User: How does this starting antibody Fv sit on its target, a ferroxidase from Stramenopiles?

Target: MEENQFVRLADSALEEIFDSMGDVEDAIDDADITLSQGVLKIDLAHAGSWVINRQVPNKQLWWSSPLSGPRRYEYNPKSKCWENTRDKTELKNLLKREIEEAIGATVRL

Starting design: VH: EVQLVESGGGLVQPGGSLRLSCAASGFTVSNDGVHWVRQAPGKGLEWVASIFLPFGATYYADSVKGRFTISADTSKNTAYLQMNSLRAEDTAVYYCARGDKDDESLFDYWGQGTLVTVSS VL: DIQMTQSPSSLSASVGDRVTITCRASQSVNTDLAWYQQKPGKAPKLLIYSASTLWSGVPSRFSGSRSGTDFTLTISSLQPEDFATYYCQQYNRIPWTFGQGTKVEIK

Reply: The structures and outcomes here are all computed predictions, not measurements. Numbering runs sequentially along each chain.

Heavy-chain CDR-H2 covers a patch of target strands: F52 rests on target P70, P54 on target Q55 and W62, and F55 on target V51, N53 and S64, while Y59 hydrogen-bonds to target S64. In CDR-H3, heavy-chain D103 and E104 form salt bridges with target R86 and R72, respectively. In CDR-L3, light-chain R93 pairs with target E101, I94 bonds to the backbone of target L67, and W96 meets target P70. This design is the reference until a candidate improves on it.

User: Which way does affinity move with heavy-chain P54->Y / light-chain R93->D?

Reply: Downward, in the prediction. Heavy-chain Y54 keeps target W62 but loses Q55. Light-chain D93 gives up target L67 and the E101 salt bridge, and sits near target E98. Repulsion between the acids may contribute, though neither mutation is isolated.

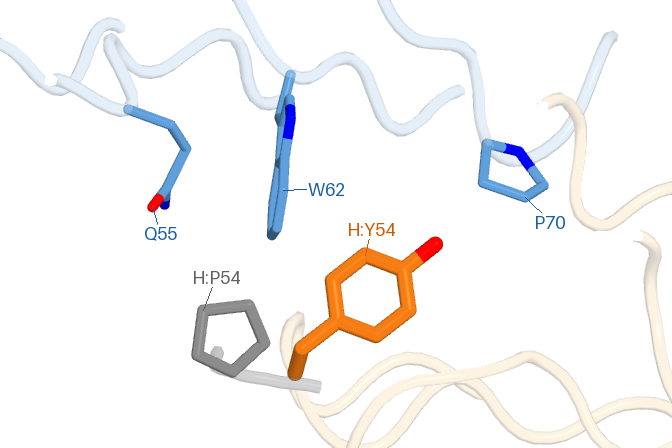
Heavy-chain P54->Y beside target Q55, W62 and P70, with the old side chain gray, the new one orange and target residues blue. Dashes in these pictures mark polar contacts in a single prediction; the discussion ignores those that don't recur across predictions.

User: If we make heavy-chain Y59->K / light-chain N92->T, do we lose affinity?

Reply: Yes, predicted affinity falls sharply. Heavy-chain Y59 bonds to target S64 and lies against G69 and P70, whereas light-chain N92 only grazes target L67 and S68. The candidate cannot be placed reliably, so its new contacts are unknown.

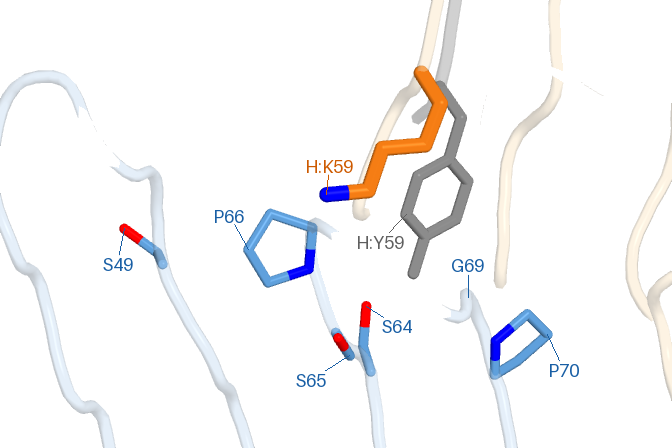
Heavy-chain Y59->K with target residues including S64, G69 and P70.

User: Would light-chain I94->V hold the target more firmly?

Reply: No, about as firmly as before in the model, so the reference stays. Valine leans on target L67 instead of G69 and keeps the backbone hydrogen bond to L67, which plausibly has no need of isoleucine's extra carbon.

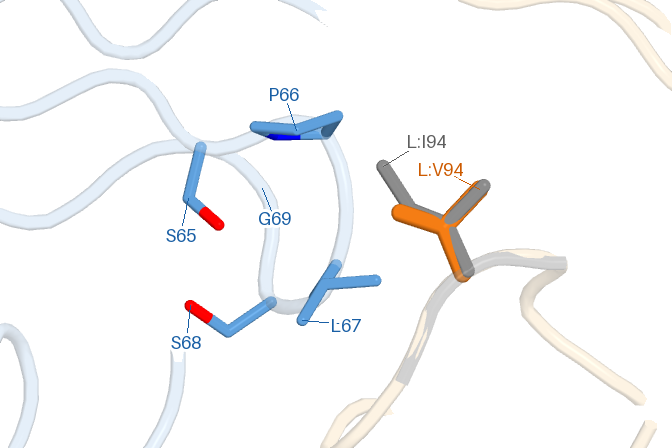
Light-chain I94->V beside target S65 through G69.

User: Weaker or stronger: the binder with light-chain R93->F / W96->F?

Reply: Much weaker, as predicted. The mutations remove the charge that pairs with target E101 and shrink the ring against target P70. No dependable pose emerges to show what either phenylalanine does.

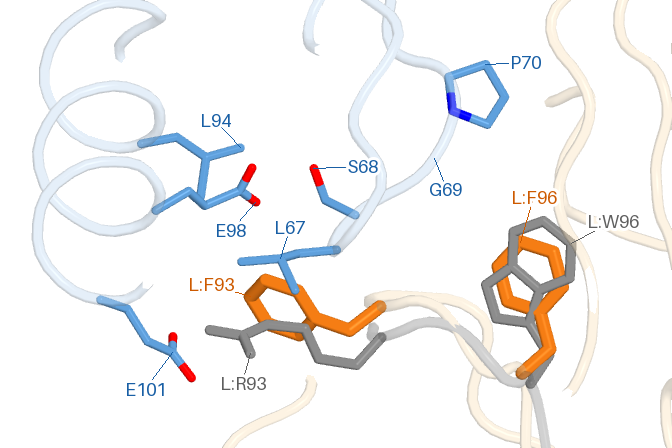
Light-chain R93->F / W96->F with target residues including L67, P70 and E101.

User: Where does affinity go with heavy-chain P54->A?

Reply: Upward in the prediction, making this the reference. Alanine keeps target W62 and releases Q55. Neighboring heavy-chain F55 trades target V51 and N53 for W63 and P70, while heavy-chain N31 loses its bond to target R72. Removing proline's backbone constraint may let the loop seat the phenylalanine better.

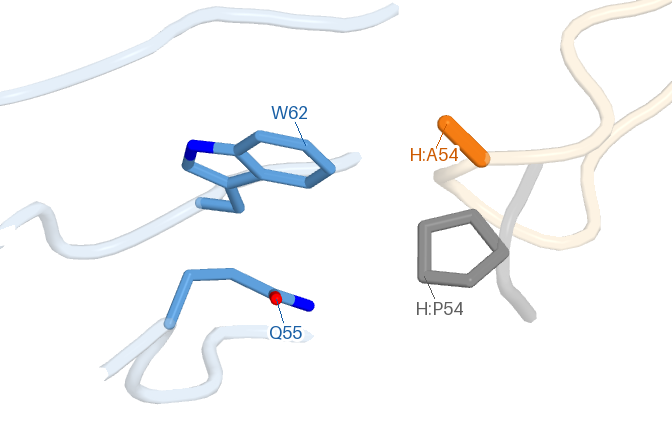
Heavy-chain P54->A beside target Q55 and W62.

User: Do we lose affinity with heavy-chain F55->Y / light-chain N92->S?

Reply: Yes, computed affinity drops steeply. Heavy-chain Y55 still covers target W62, W63 and P70, and now hydrogen-bonds to R72 instead of packing against it. Light-chain S92, like the asparagine, hardly reaches the target. Burying a hydroxyl can be costly, but the contacts do not explain so large a loss.

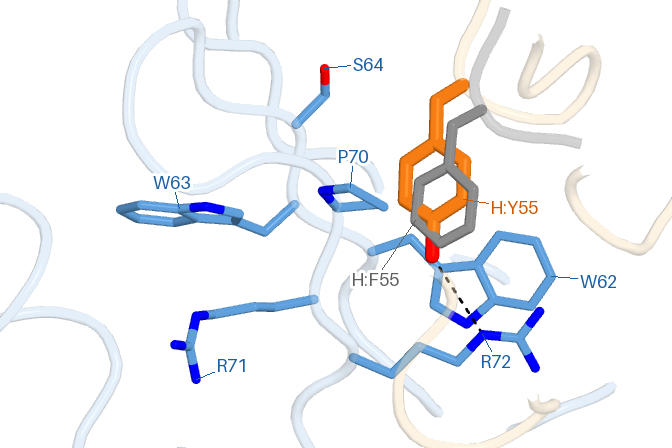
Heavy-chain F55->Y among target residues including W62, W63, P70 and R72.

User: Would heavy-chain F55->I / S105->P give a firmer hold?

Reply: No, the modelled hold is less firm. Isoleucine meets target W62 and S64 but lacks the ring's contacts with W63, P70 and R72. Proline loses serine's faint touch on target P70. Nearby, heavy-chain D103 switches its salt bridge from target R86 to R72, and heavy-chain E104 loses its own. Either mutation could be responsible.

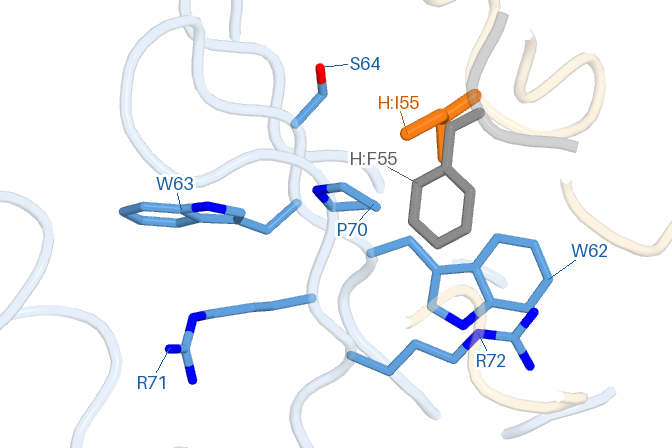
Heavy-chain F55->I with target residues including W62, S64, P70 and R72.

User: Is the binder weaker or stronger with heavy-chain A54->V / D103->A?

Reply: Weaker, by prediction. Valine touches target W62 just as alanine does. Heavy-chain A103 stays against target R86 but cannot form the salt bridge. The cost could lie in that lost polar contact or in valine's branched bulk.

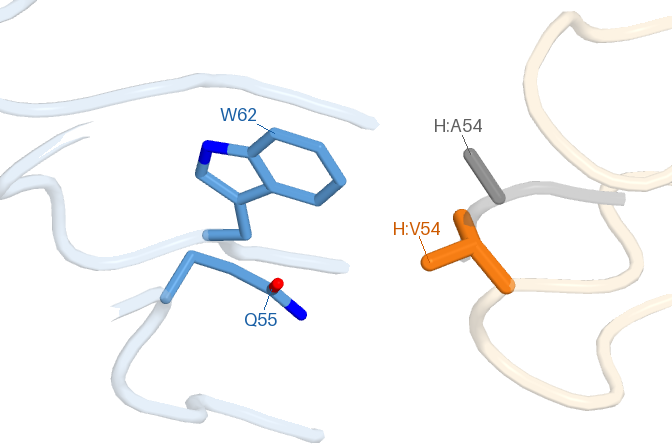
Heavy-chain A54->V beside target Q55 and W62.

User: Which direction does affinity take with heavy-chain Y59->K alone?

Reply: Far downward in the model. The reference's tyrosine bonds to the backbone of target S65 and rests on G69; lysine merely brushes target S65 and P66. Light-chain I94 also stops packing against target L67, and new contacts at target T85 and R86 do not compensate. Flexible lysine seems a poor substitute for a flat ring tipped with a hydroxyl.

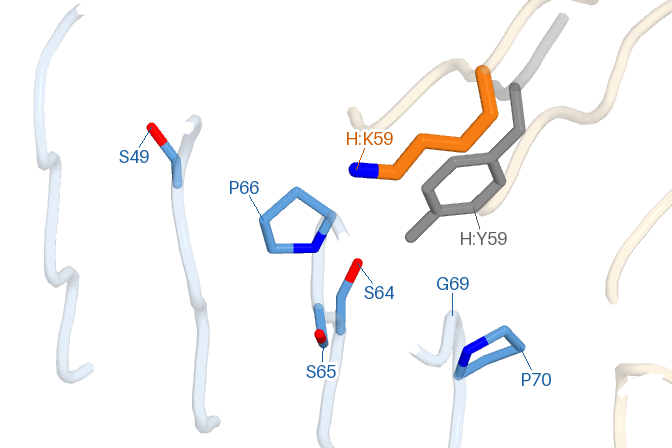
Heavy-chain Y59->K with target residues including S65, P66 and G69.

User: If we make heavy-chain D103->N / light-chain W55->F, does affinity fall?

Reply: No, we gain predicted affinity, and both mutations enter the reference. Asparagine gives up the salt bridge and only skims target R86. Light-chain position 55, in CDR-L2, has no stable target contact with either ring. The contacts leave this gain unexplained.

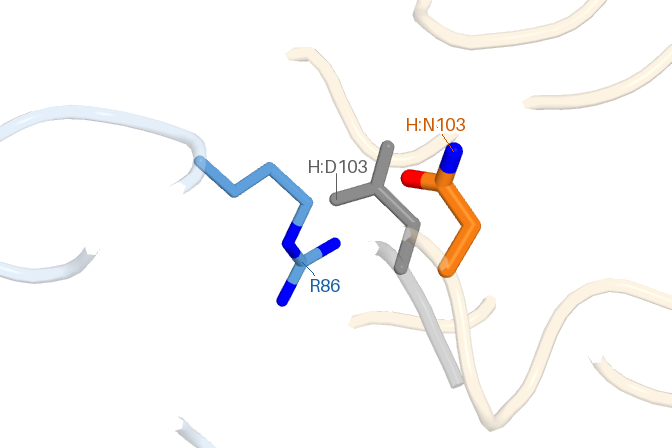
Heavy-chain D103->N beside target R86.

User: Would the binder hold on more firmly with heavy-chain D100->S / light-chain W96->F?

Reply: Yes, more firmly in the prediction, and both are carried forward. Heavy-chain position 100, in CDR-H3, makes no lasting target contact either way, and the smaller light-chain ring loses tryptophan's contact with target G69. Light-chain N92 gains a backbone hydrogen bond to target R71, while some packing on target P70 and L67 disappears. The benefit may be indirect and cannot be assigned to either mutation.

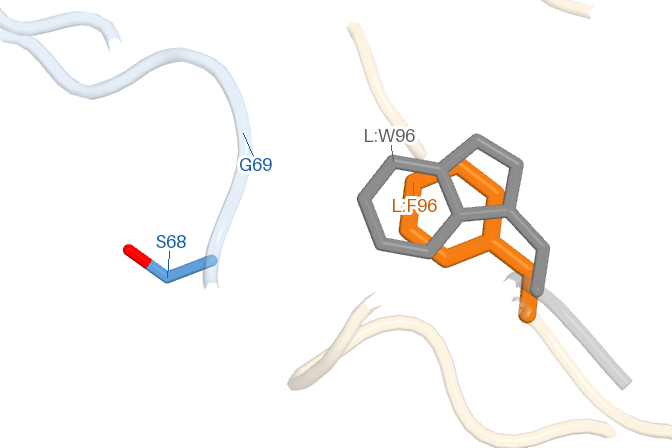
Light-chain W96->F near target S68 and G69.

User: Weaker or stronger with heavy-chain Y59->R / light-chain R93->L?

Reply: Weaker, as computed. The new arginine loses target G69 but keeps S65 and P66 and hydrogen-bonds to S49 and S64. Leucine touches target S68 in place of L67 and the E101 salt bridge, and light-chain N30 loses its bond to target D87. The new bonds apparently do not cover these losses.

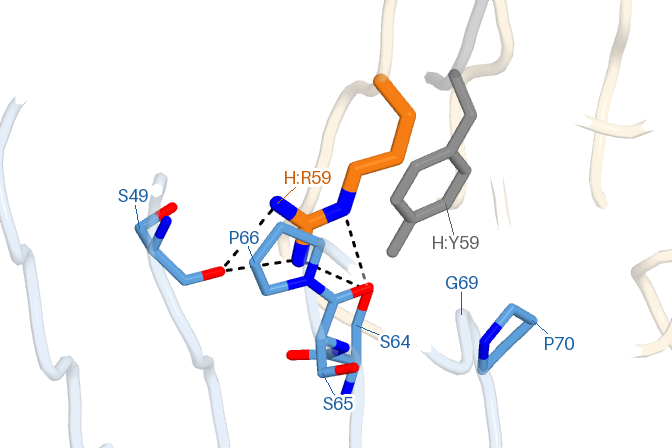
Heavy-chain Y59->R with target residues including S49, S64, S65 and P66.

User: How does affinity move with heavy-chain A54->P / light-chain F55->H?

Reply: Sharply downward in the prediction, and the pose shifts. Light-chain position 55 still has no settled target contact. Proline keeps target W62, but heavy-chain F55 leaves target W62, W63 and P70 for V39 and N53. That fits proline displacing its neighbor, although histidine may contribute.

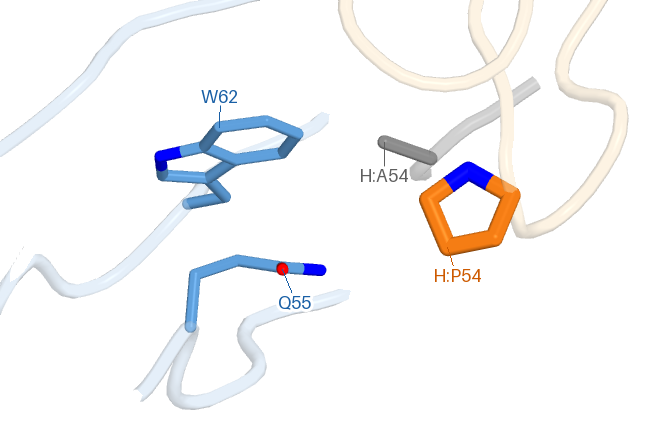
Heavy-chain A54->P near target Q55 and W62, with the old binder laid onto the new pose.

User: Does heavy-chain F52->Y / Y59->D cost us affinity?

Reply: Yes, a large loss is predicted. Heavy-chain Y52 retains the contact with target P70, but D59 loses tyrosine's hold on target S65, P66 and G69. Aspartate is probably too short to span that loop, though its effect is not isolated.

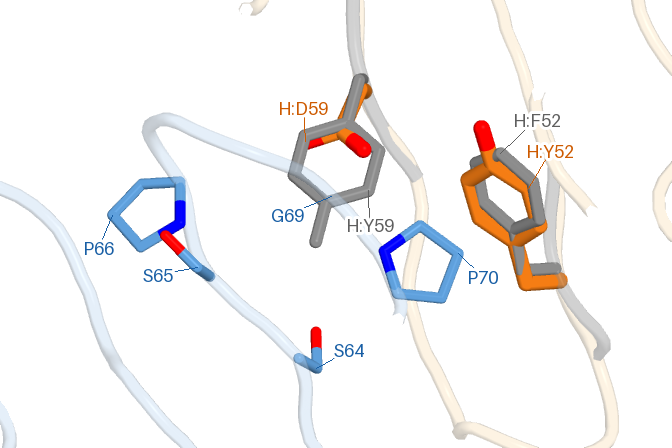
Heavy-chain F52->Y / Y59->D beside target S64, S65, P66, G69 and P70.

User: Would heavy-chain A54->P / N103->D tighten the hold?

Reply: No, the expected hold is far looser. Aspartate replaces the reference's hydrogen bond to target R86 with a salt bridge, and proline regains target Q55. Yet heavy-chain F55 again loses target W62, W63 and P70, suggesting that this packing matters more than the restored contacts.

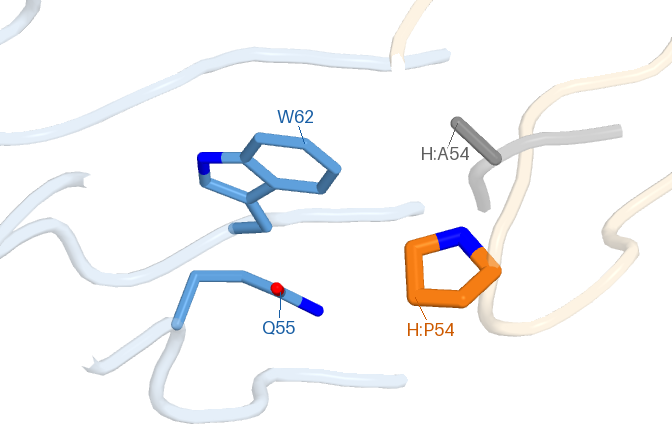
Heavy-chain A54->P beside target Q55 and W62.

User: Weaker or stronger: heavy-chain F52->T / K101->W?

Reply: Much weaker in the model. Threonine scarcely reaches target P70, where phenylalanine packs, while tryptophan preserves lysine's backbone bond to target R72. Heavy-chain Y59 moves from target S65 to S64 and P70, and heavy-chain E104 loses its salt bridge to target R72. Both the missing ring and the added CDR-H3 bulk are plausible causes.

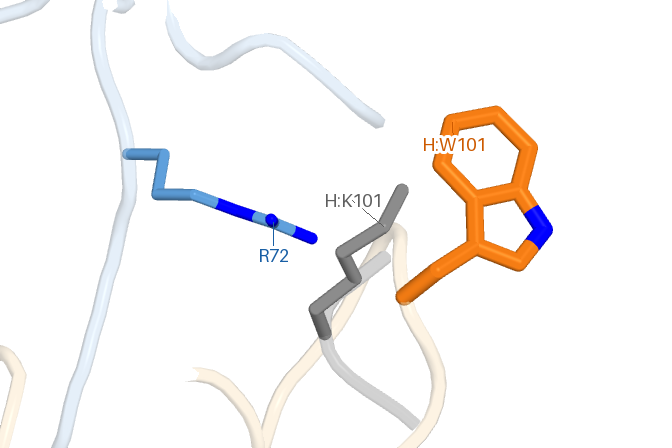
Heavy-chain K101->W beside target R72.

User: Which way does affinity go with heavy-chain N103->D / light-chain R93->L?

Reply: Steeply downward, by prediction. Aspartate regains the salt bridge with target R86, while leucine exchanges target L67 and E101 for S68. The two salt bridges do not appear interchangeable, and either mutation may carry a cost.

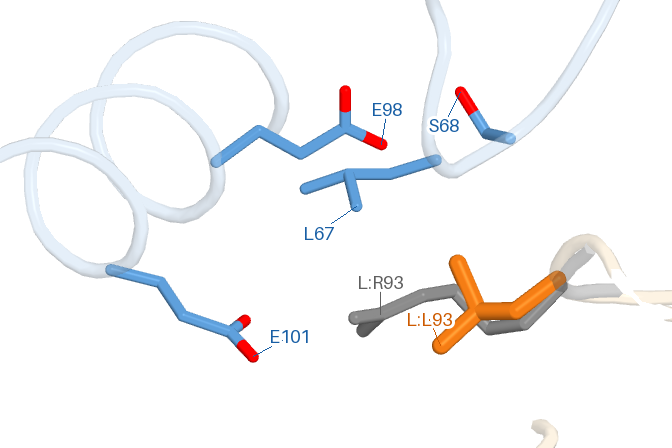
Light-chain R93->L near target L67, S68, E98 and E101.

User: Which design comes out best, and what does this target want?

Reply: The best carries heavy-chain P54->A / D100->S / D103->N and light-chain W55->F / W96->F. It is predicted to bind far better than the start, with a confidently modelled interface.

Final design: VH: EVQLVESGGGLVQPGGSLRLSCAASGFTVSNDGVHWVRQAPGKGLEWVASIFLAFGATYYADSVKGRFTISADTSKNTAYLQMNSLRAEDTAVYYCARGSKDNESLFDYWGQGTLVTVSS VL: DIQMTQSPSSLSASVGDRVTITCRASQSVNTDLAWYQQKPGKAPKLLIYSASTLFSGVPSRFSGSRSGTDFTLTISSLQPEDFATYYCQQYNRIPFTFGQGTKVEIK

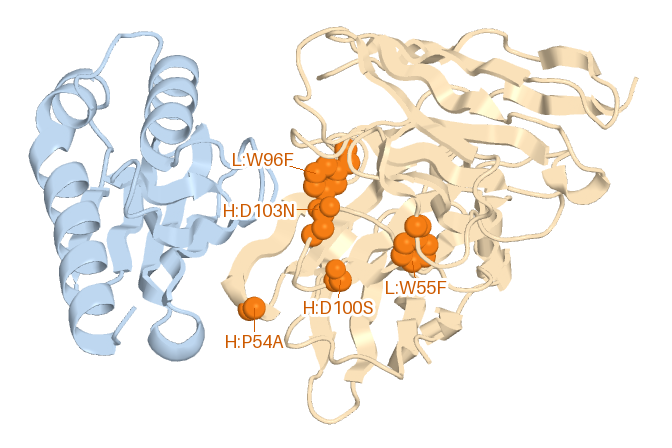
The whole final complex, with the target pale blue, the binder pale orange and side chains that differ from the start as orange spheres.

The predictions favor an aromatic heavy-chain CDR-H2: F52 on target P70, F55 across target W62, W63, S64, P70 and R72, and Y59 along target S65, P66 and G69. Single mutations support alanine over proline at heavy-chain 54 and tyrosine over lysine at heavy-chain 59; the case for the phenylalanines rests on paired changes.

Around that core, they favor positive light-chain R93 against target E101, acidic heavy-chain E104 and light-chain D32 against target R72 and R86, and, tentatively, neutral heavy-chain N103 at target R86. Backbone bonds join heavy-chain K101 to target R72 and light-chain N92 and I94 to target R71 and L67, with valine serving about equally at light-chain 94.

They argue against proline at heavy-chain 54, replacing the CDR-H2 rings, removing the positive charge at light-chain 93, and assuming that an extra hydrogen bond or salt bridge makes a better design.